# Substitutions in a nanobody against a bacterial antibiotic biosynthesis monooxygenase

The target, a bacterial antibiotic biosynthesis monooxygenase: MDLIVVLTAKDTGNAAVLRELLATQATLSRKEPGCIRFEIFESQTAPGTFIVVERWQSQEALDVHRKAEAITTVYIPKILPLVERTLHVCTVLPGT

The starting nanobody, numbered sequentially along its chain: QVQLVETGGGLVQPGGSLRLSCTASGFTFRLYAMNWVRQAPGKGLEWLSGIDALLSFTYYADSVKGRFTISRDNAKNTLYLQMNSLQPDDTAVYFCAKEEKENAFSYGDVGKLIWGQGTQVTVSS

This is the structural model for those sequences.
């Protein structure tokens, strides 16, 4: 299962704290069973914008992630209040 | 045009339960995160809960966490709020609210929401 998450800081002054929080979330998420890819990019042209690229082995792995430490202790309480989020649930285009 | 119609409000005793429903039309319901907000007499709007469109993740304000449960049925274009352990301070008009944009979620920012008609909930002896 492939996810693209765009996180835009509500206040661009929070970019530094978001970098630290997102680094923590990535570290925790990569330890989870069924996490195939978890990478975070910061836009060089849109200040305070971060792009998260995720791949999970299955829907079951993603359902477990939803309740895991990365989500319950970092993402929901600390990251989400600081951002507007756009979520894309994706499929890989055939042959790419 | 967007329509959000809340039902299931009413009078309930302290400690009681209610289930609110919101029937949605005029947009592709499954593509939008949905929220519940309330307005108590003489107070501003309070965001209570949100649910994602695609992954159905749920979010709660601290004031209702553990007592209220948000859910959705995309096949019926319906949003739900199960409210348990109701207290007099929960007396308010309750609104179903739609995120303005597809795939977006603003986590607690009521200013980005399109609201329904509301349903009155009164918790009283």

All structures and binding effects here are computed estimates, untested by experiment.

## 1. L54P

Problem: Describe how the L54P variant binds compared with its parent, the starting nanobody.

Solution: It is predicted to bind more tightly. In CDR2, leucine touches target V89, whereas proline rests against both L87 and V89. Binder D52 also gains packing against target R85. Proline's rigid ring may steady the loop beside this target strand. The variant becomes the parent.

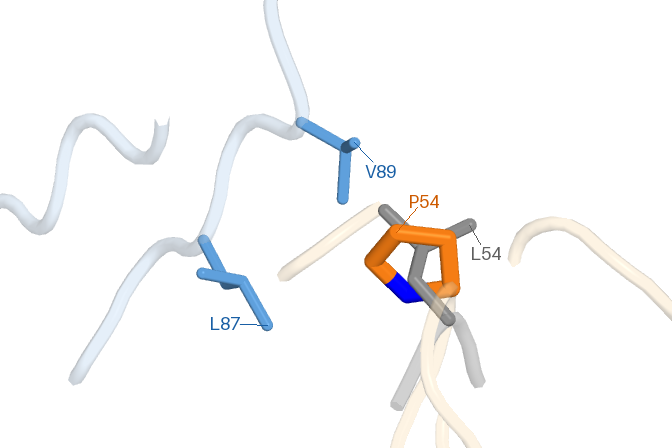
L54P near target L87 and V89, with the old side chain gray, the new one orange and target residues blue. Only one of the repeated predictions is pictured each time, with dashes for its possible hydrogen bonds; some don't hold up in repeat predictions, and the text doesn't count them.

## 2. D52Y

Problem: If the D52Y variant were made, would it lose grip?

Solution: Yes, its predicted grip loosens greatly. The CDR2 aspartate lies against target R85 and forms a salt bridge with it. With tyrosine, no reliable binding arrangement emerges, probably because a bulky, neutral ring cannot replace that charge pairing. The parent stays.

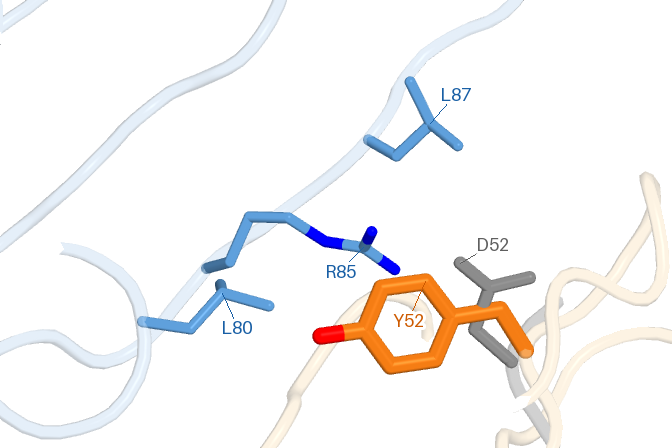
D52Y laid onto the parent's pose, near target L80, R85 and L87.

## 3. N103D

Problem: Determine whether binding rises after N103D.

Solution: No, predicted binding falls sharply. In CDR3, N103 forms a backbone-to-backbone hydrogen bond with target L87, while the variant cannot be placed with confidence. Aspartate could make the same bond, so that contact does not explain the fall, although the added charge may be unwelcome. N103 stays.

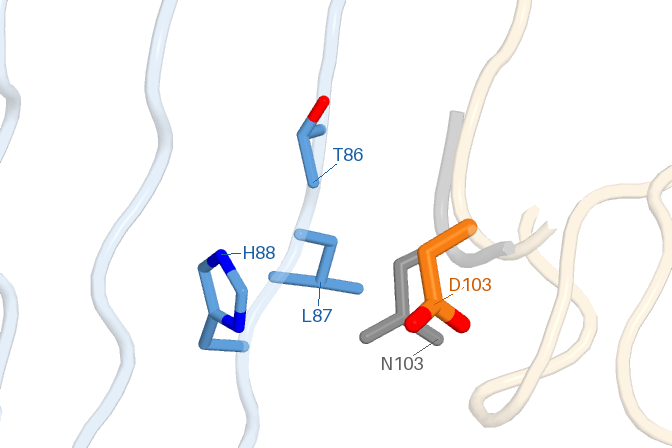
N103D beside target T86, L87 and H88.

## 4. Y107I

Problem: Tighter or looser binding after Y107I?

Solution: Looser, by prediction. The CDR3 tyrosine covers target I76, L80 and P81. Isoleucine keeps the backbone hydrogen bond to target K10 but reaches only L80 in that hydrophobic patch. New contacts from binder S106 to target K10 and E84 apparently fail to compensate, and Y107 stays.

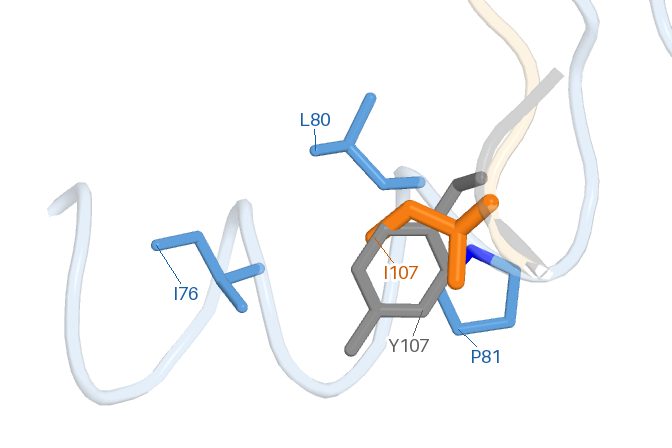
Y107I with target I76, L80 and P81.

## 5. D52K and S106H

Problem: Describe how the variant with D52K and S106H binds compared with the parent.

Solution: It is expected to bind far more weakly, and its position on the target is uncertain. In the parent, D52 pairs with target R85, and the S106 backbone bonds to target K10. Lysine facing arginine suggests repulsion, but the histidine's effect cannot be separated out. Neither is kept.

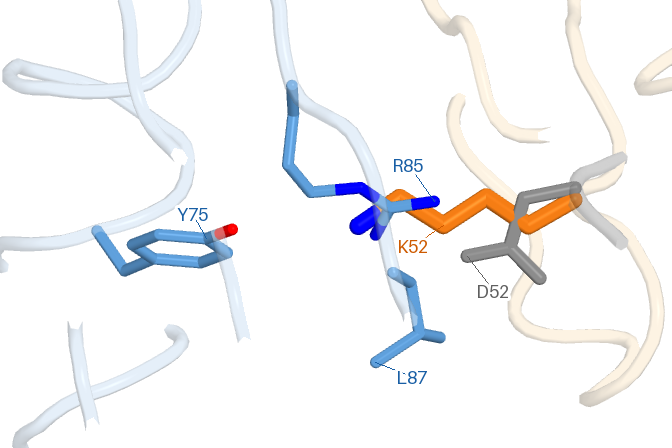
D52K superimposed on the parent's pose, near target Y75, R85 and L87.

## 6. Y59E and D109H

Problem: Would a variant with Y59E and D109H lose grip?

Solution: Yes, its computed grip is much looser, with no dependable complex. Binder Y59 lies against target I76 and L80 and hydrogen-bonds to R85, while binder D109 only grazes target K10. Glutamate plausibly suits the hydrophobic neighbors poorly, though either substitution could contribute. Both are dropped.

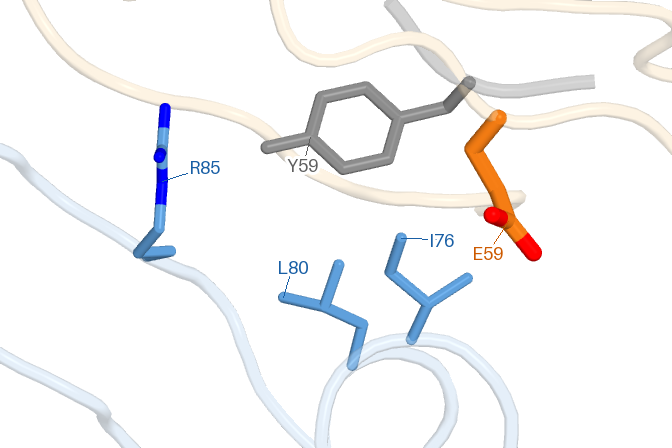
Y59E near target I76, L80 and R85.

## 7. D52G

Problem: Determine whether binding rises after D52G.

Solution: No, modeled binding drops steeply, and no convincing fit appears. Glycine adds neither bulk nor positive charge, which suggests that losing the side chain that pairs with target R85 is damaging in itself. Extra loop flexibility may also hurt. D52 stays.

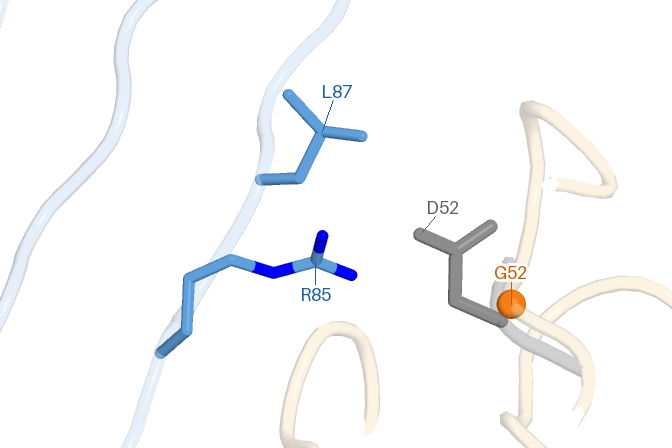
D52G laid onto the parent's pose, beside target R85 and L87.

## 8. Y107V

Problem: Tighter or looser binding after Y107V?

Solution: Looser, as modeled. Like isoleucine, valine keeps target L80 and the backbone bond to K10 but loses I76 and P81. Binder S106 again gains a hydrogen bond to target K10. Both branched side chains seem too short to span the patch, and the parent keeps tyrosine.

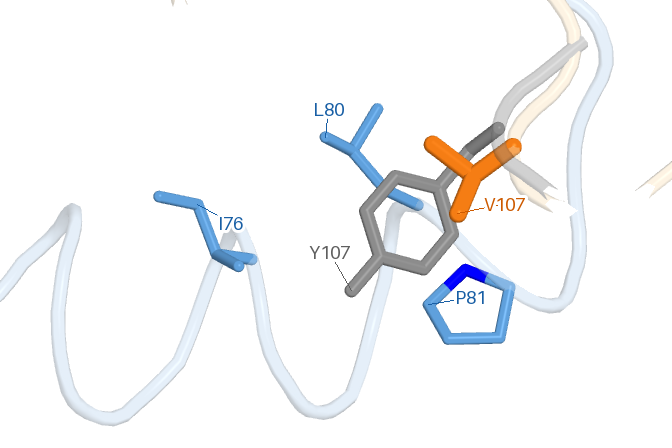
Y107V with target I76, L80 and P81.

## 9. F57Y and S106R

Problem: Describe how the variant with F57Y and S106R binds compared with the parent.

Solution: It is predicted to bind more tightly. Binder position 57 keeps contact with target R66 but loses L62. At 106, serine's backbone bond to target K10 gives way to arginine lying against K10 and E84. That added surface may outweigh the like charge of K10 and the loss of binder K112's salt bridge to E84. Neither substitution can take sole credit, and both enter the parent.

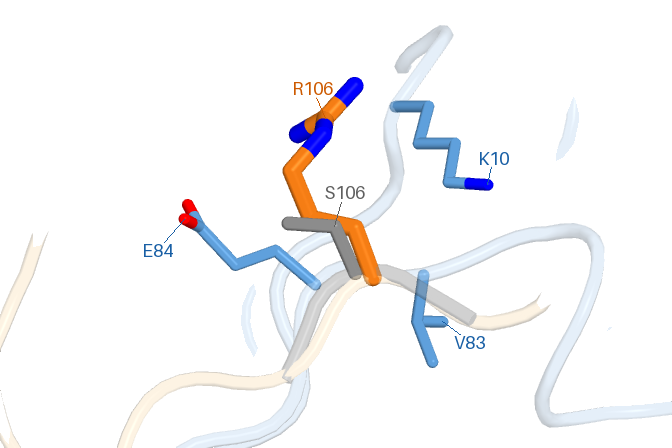
S106R near target K10, V83 and E84.

## 10. S56G

Problem: If the S56G variant were made, would it lose grip?

Solution: No, its predicted grip stays about the same. Neither serine nor glycine makes lasting contact with the target from this CDR2 position, so there seems little to lose. The parent keeps S56.

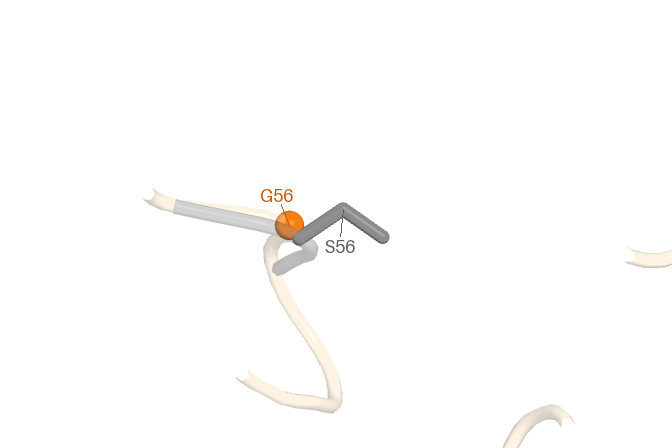
S56G, with no target residue close enough to draw.

## 11. F105V and R106K

Problem: Determine whether binding rises after F105V and R106K.

Solution: No, computed binding falls a long way. V105 preserves the backbone pairing with target R85 and adds packing there. K106 still touches target E84 but leaves K10. Binder Y107 also loses target I76, and binder D109 loses a salt bridge to target K10. Together the substitutions may shift CDR3, and neither is kept.

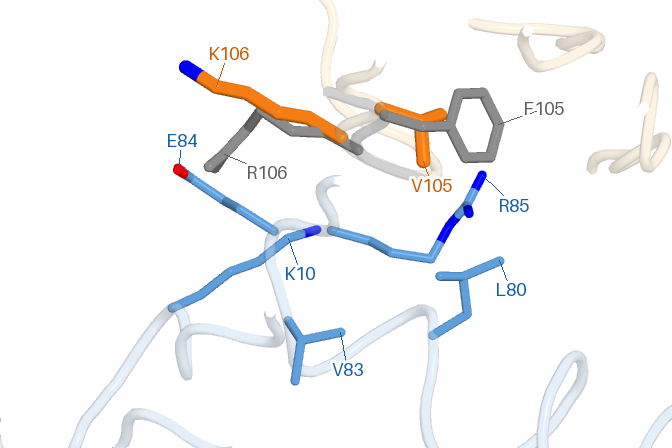
F105V and R106K among target K10, L80, V83, E84 and R85.

## 12. D52Q and F105D

Problem: Tighter or looser binding after D52Q and F105D?

Solution: Far looser in the prediction, which yields no trustworthy placement. Both parent residues engage target R85, D52 through a salt bridge and F105 through its backbone. Neutralizing the first or making the second small and charged could each be responsible. The parent stays.

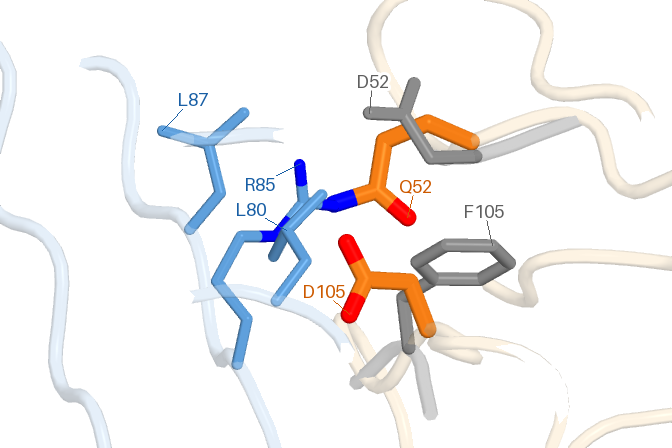
F105D and D52Q overlaid on the parent's pose, near target L80, R85 and L87.

## 13. D52E and F105L

Problem: Describe how the variant with D52E and F105L binds compared with the parent.

Solution: It is expected to bind about as well. E52 retains the salt bridge to target R85 but loses the packing, while L105 keeps its backbone bond and gains packing on that arginine. Negative charge appears to be what matters at 52, though the substitutions may offset each other. The parent is unchanged.

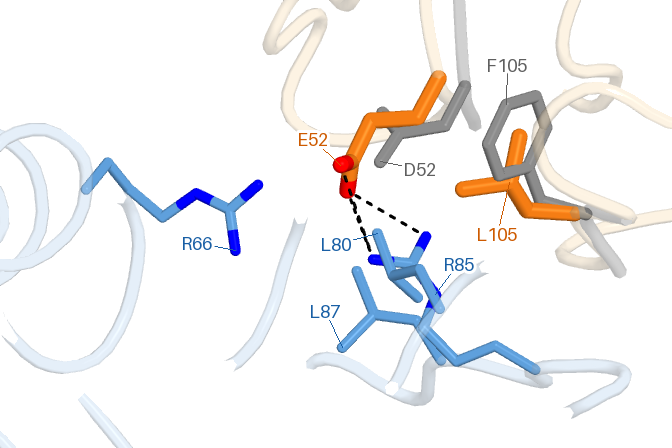
F105L and D52E with target R66, L80, R85 and L87.

## 14. R30G and A104S

Problem: Would a variant with R30G and A104S lose grip?

Solution: No, its modeled grip tightens. Position 30 in CDR1 has no persistent target contact before or after. A104 only brushes target E84, R85 and T86, whereas serine hydrogen-bonds to E84, and binder K101 gains a salt bridge there too. These polar partners plausibly explain the gain, though R30G may contribute. Both enter the parent.

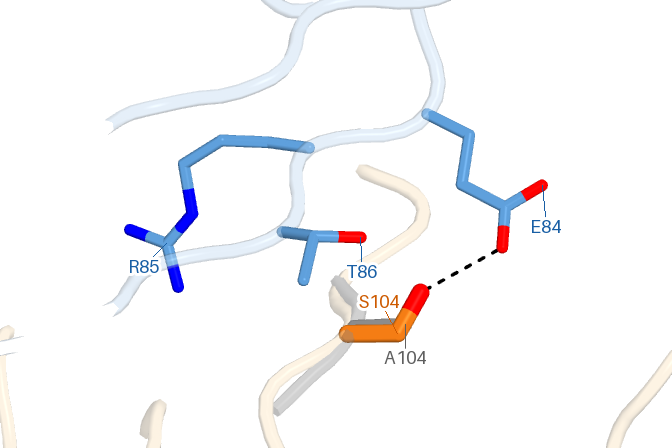
A104S beside target E84, R85 and T86.

## 15. R106S

Problem: Determine whether binding rises after R106S.

Solution: No, predicted binding falls sharply. In this parent, R106 lies against target E84 and forms a salt bridge with it. Serine offers only a backbone bond to target K10, and the bridges from binder K101 to E84 and binder D109 to K10 also disappear. Arginine seems to organize this charged network, and it stays.

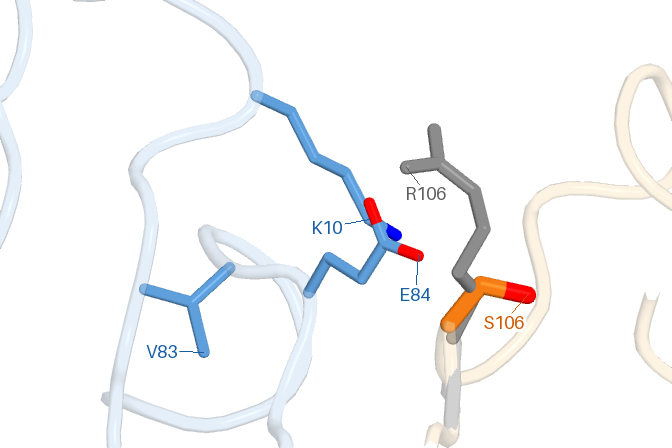
R106S near target K10, V83 and E84.

## 16. L55V and Y57M

Problem: Tighter or looser binding after L55V and Y57M?

Solution: Looser, as computed. Binder position 55 trades hydrophobic target L87 and V89 for R66, which M57 touches as tyrosine does. Target R85 loses its packing with binder D52 and its hydrogen bond to binder Y59. CDR2 may sit differently, through either substitution or both. Neither is kept.

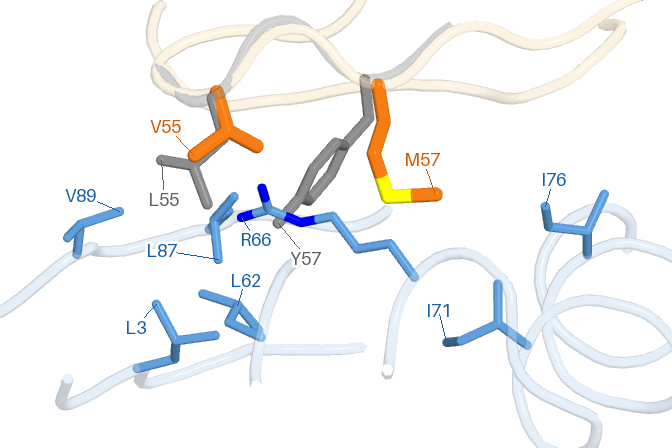
L55V and Y57M among target residues including R66, L87 and V89.

## The final design and what the target wants

The best design is variant 14, carrying R30G, L54P, F57Y, A104S and S106R. It is predicted to bind far better than the start, with a confidently modeled interface.

Its sequence: QVQLVETGGGLVQPGGSLRLSCTASGFTFGLYAMNWVRQAPGKGLEWLSGIDAPLSYTYYADSVKGRFTISRDNAKNTLYLQMNSLQPDDTAVYFCAKEEKENSFRYGDVGKLIWGQGTQVTVSS

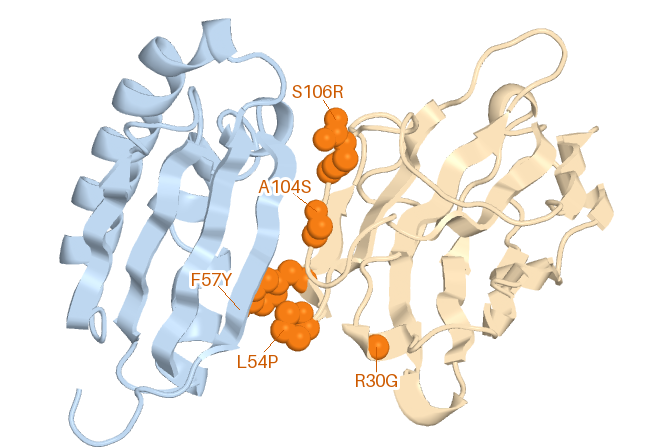
The final complex, with the target pale blue, the binder pale orange and side chains that differ from the start as orange spheres.

The predictions favor a binder that follows the target strand from E84 to V89. Binder N103 and F105 pair with its backbone, while an acidic residue at 52 meets target R85. Target E84 is best served by the hydroxyl of binder S104 and the positive charges of K101 and R106, with binder D109 pairing with target K10 nearby.

Around this polar center, the predictions favor nonpolar P54 and L55 against target L87 and V89, and tyrosines at binder 59 and 107 across the patch of target I76, L80 and P81. Binder Y57 rests on target R66.

They disfavor removing the negative charge at binder 52, placing aspartate at 103, returning 106 to serine, or using short branched side chains at 107. Y59E, valine or aspartate at 105, and the other substitutions from weaker pairs call for caution, although their individual effects remain unresolved.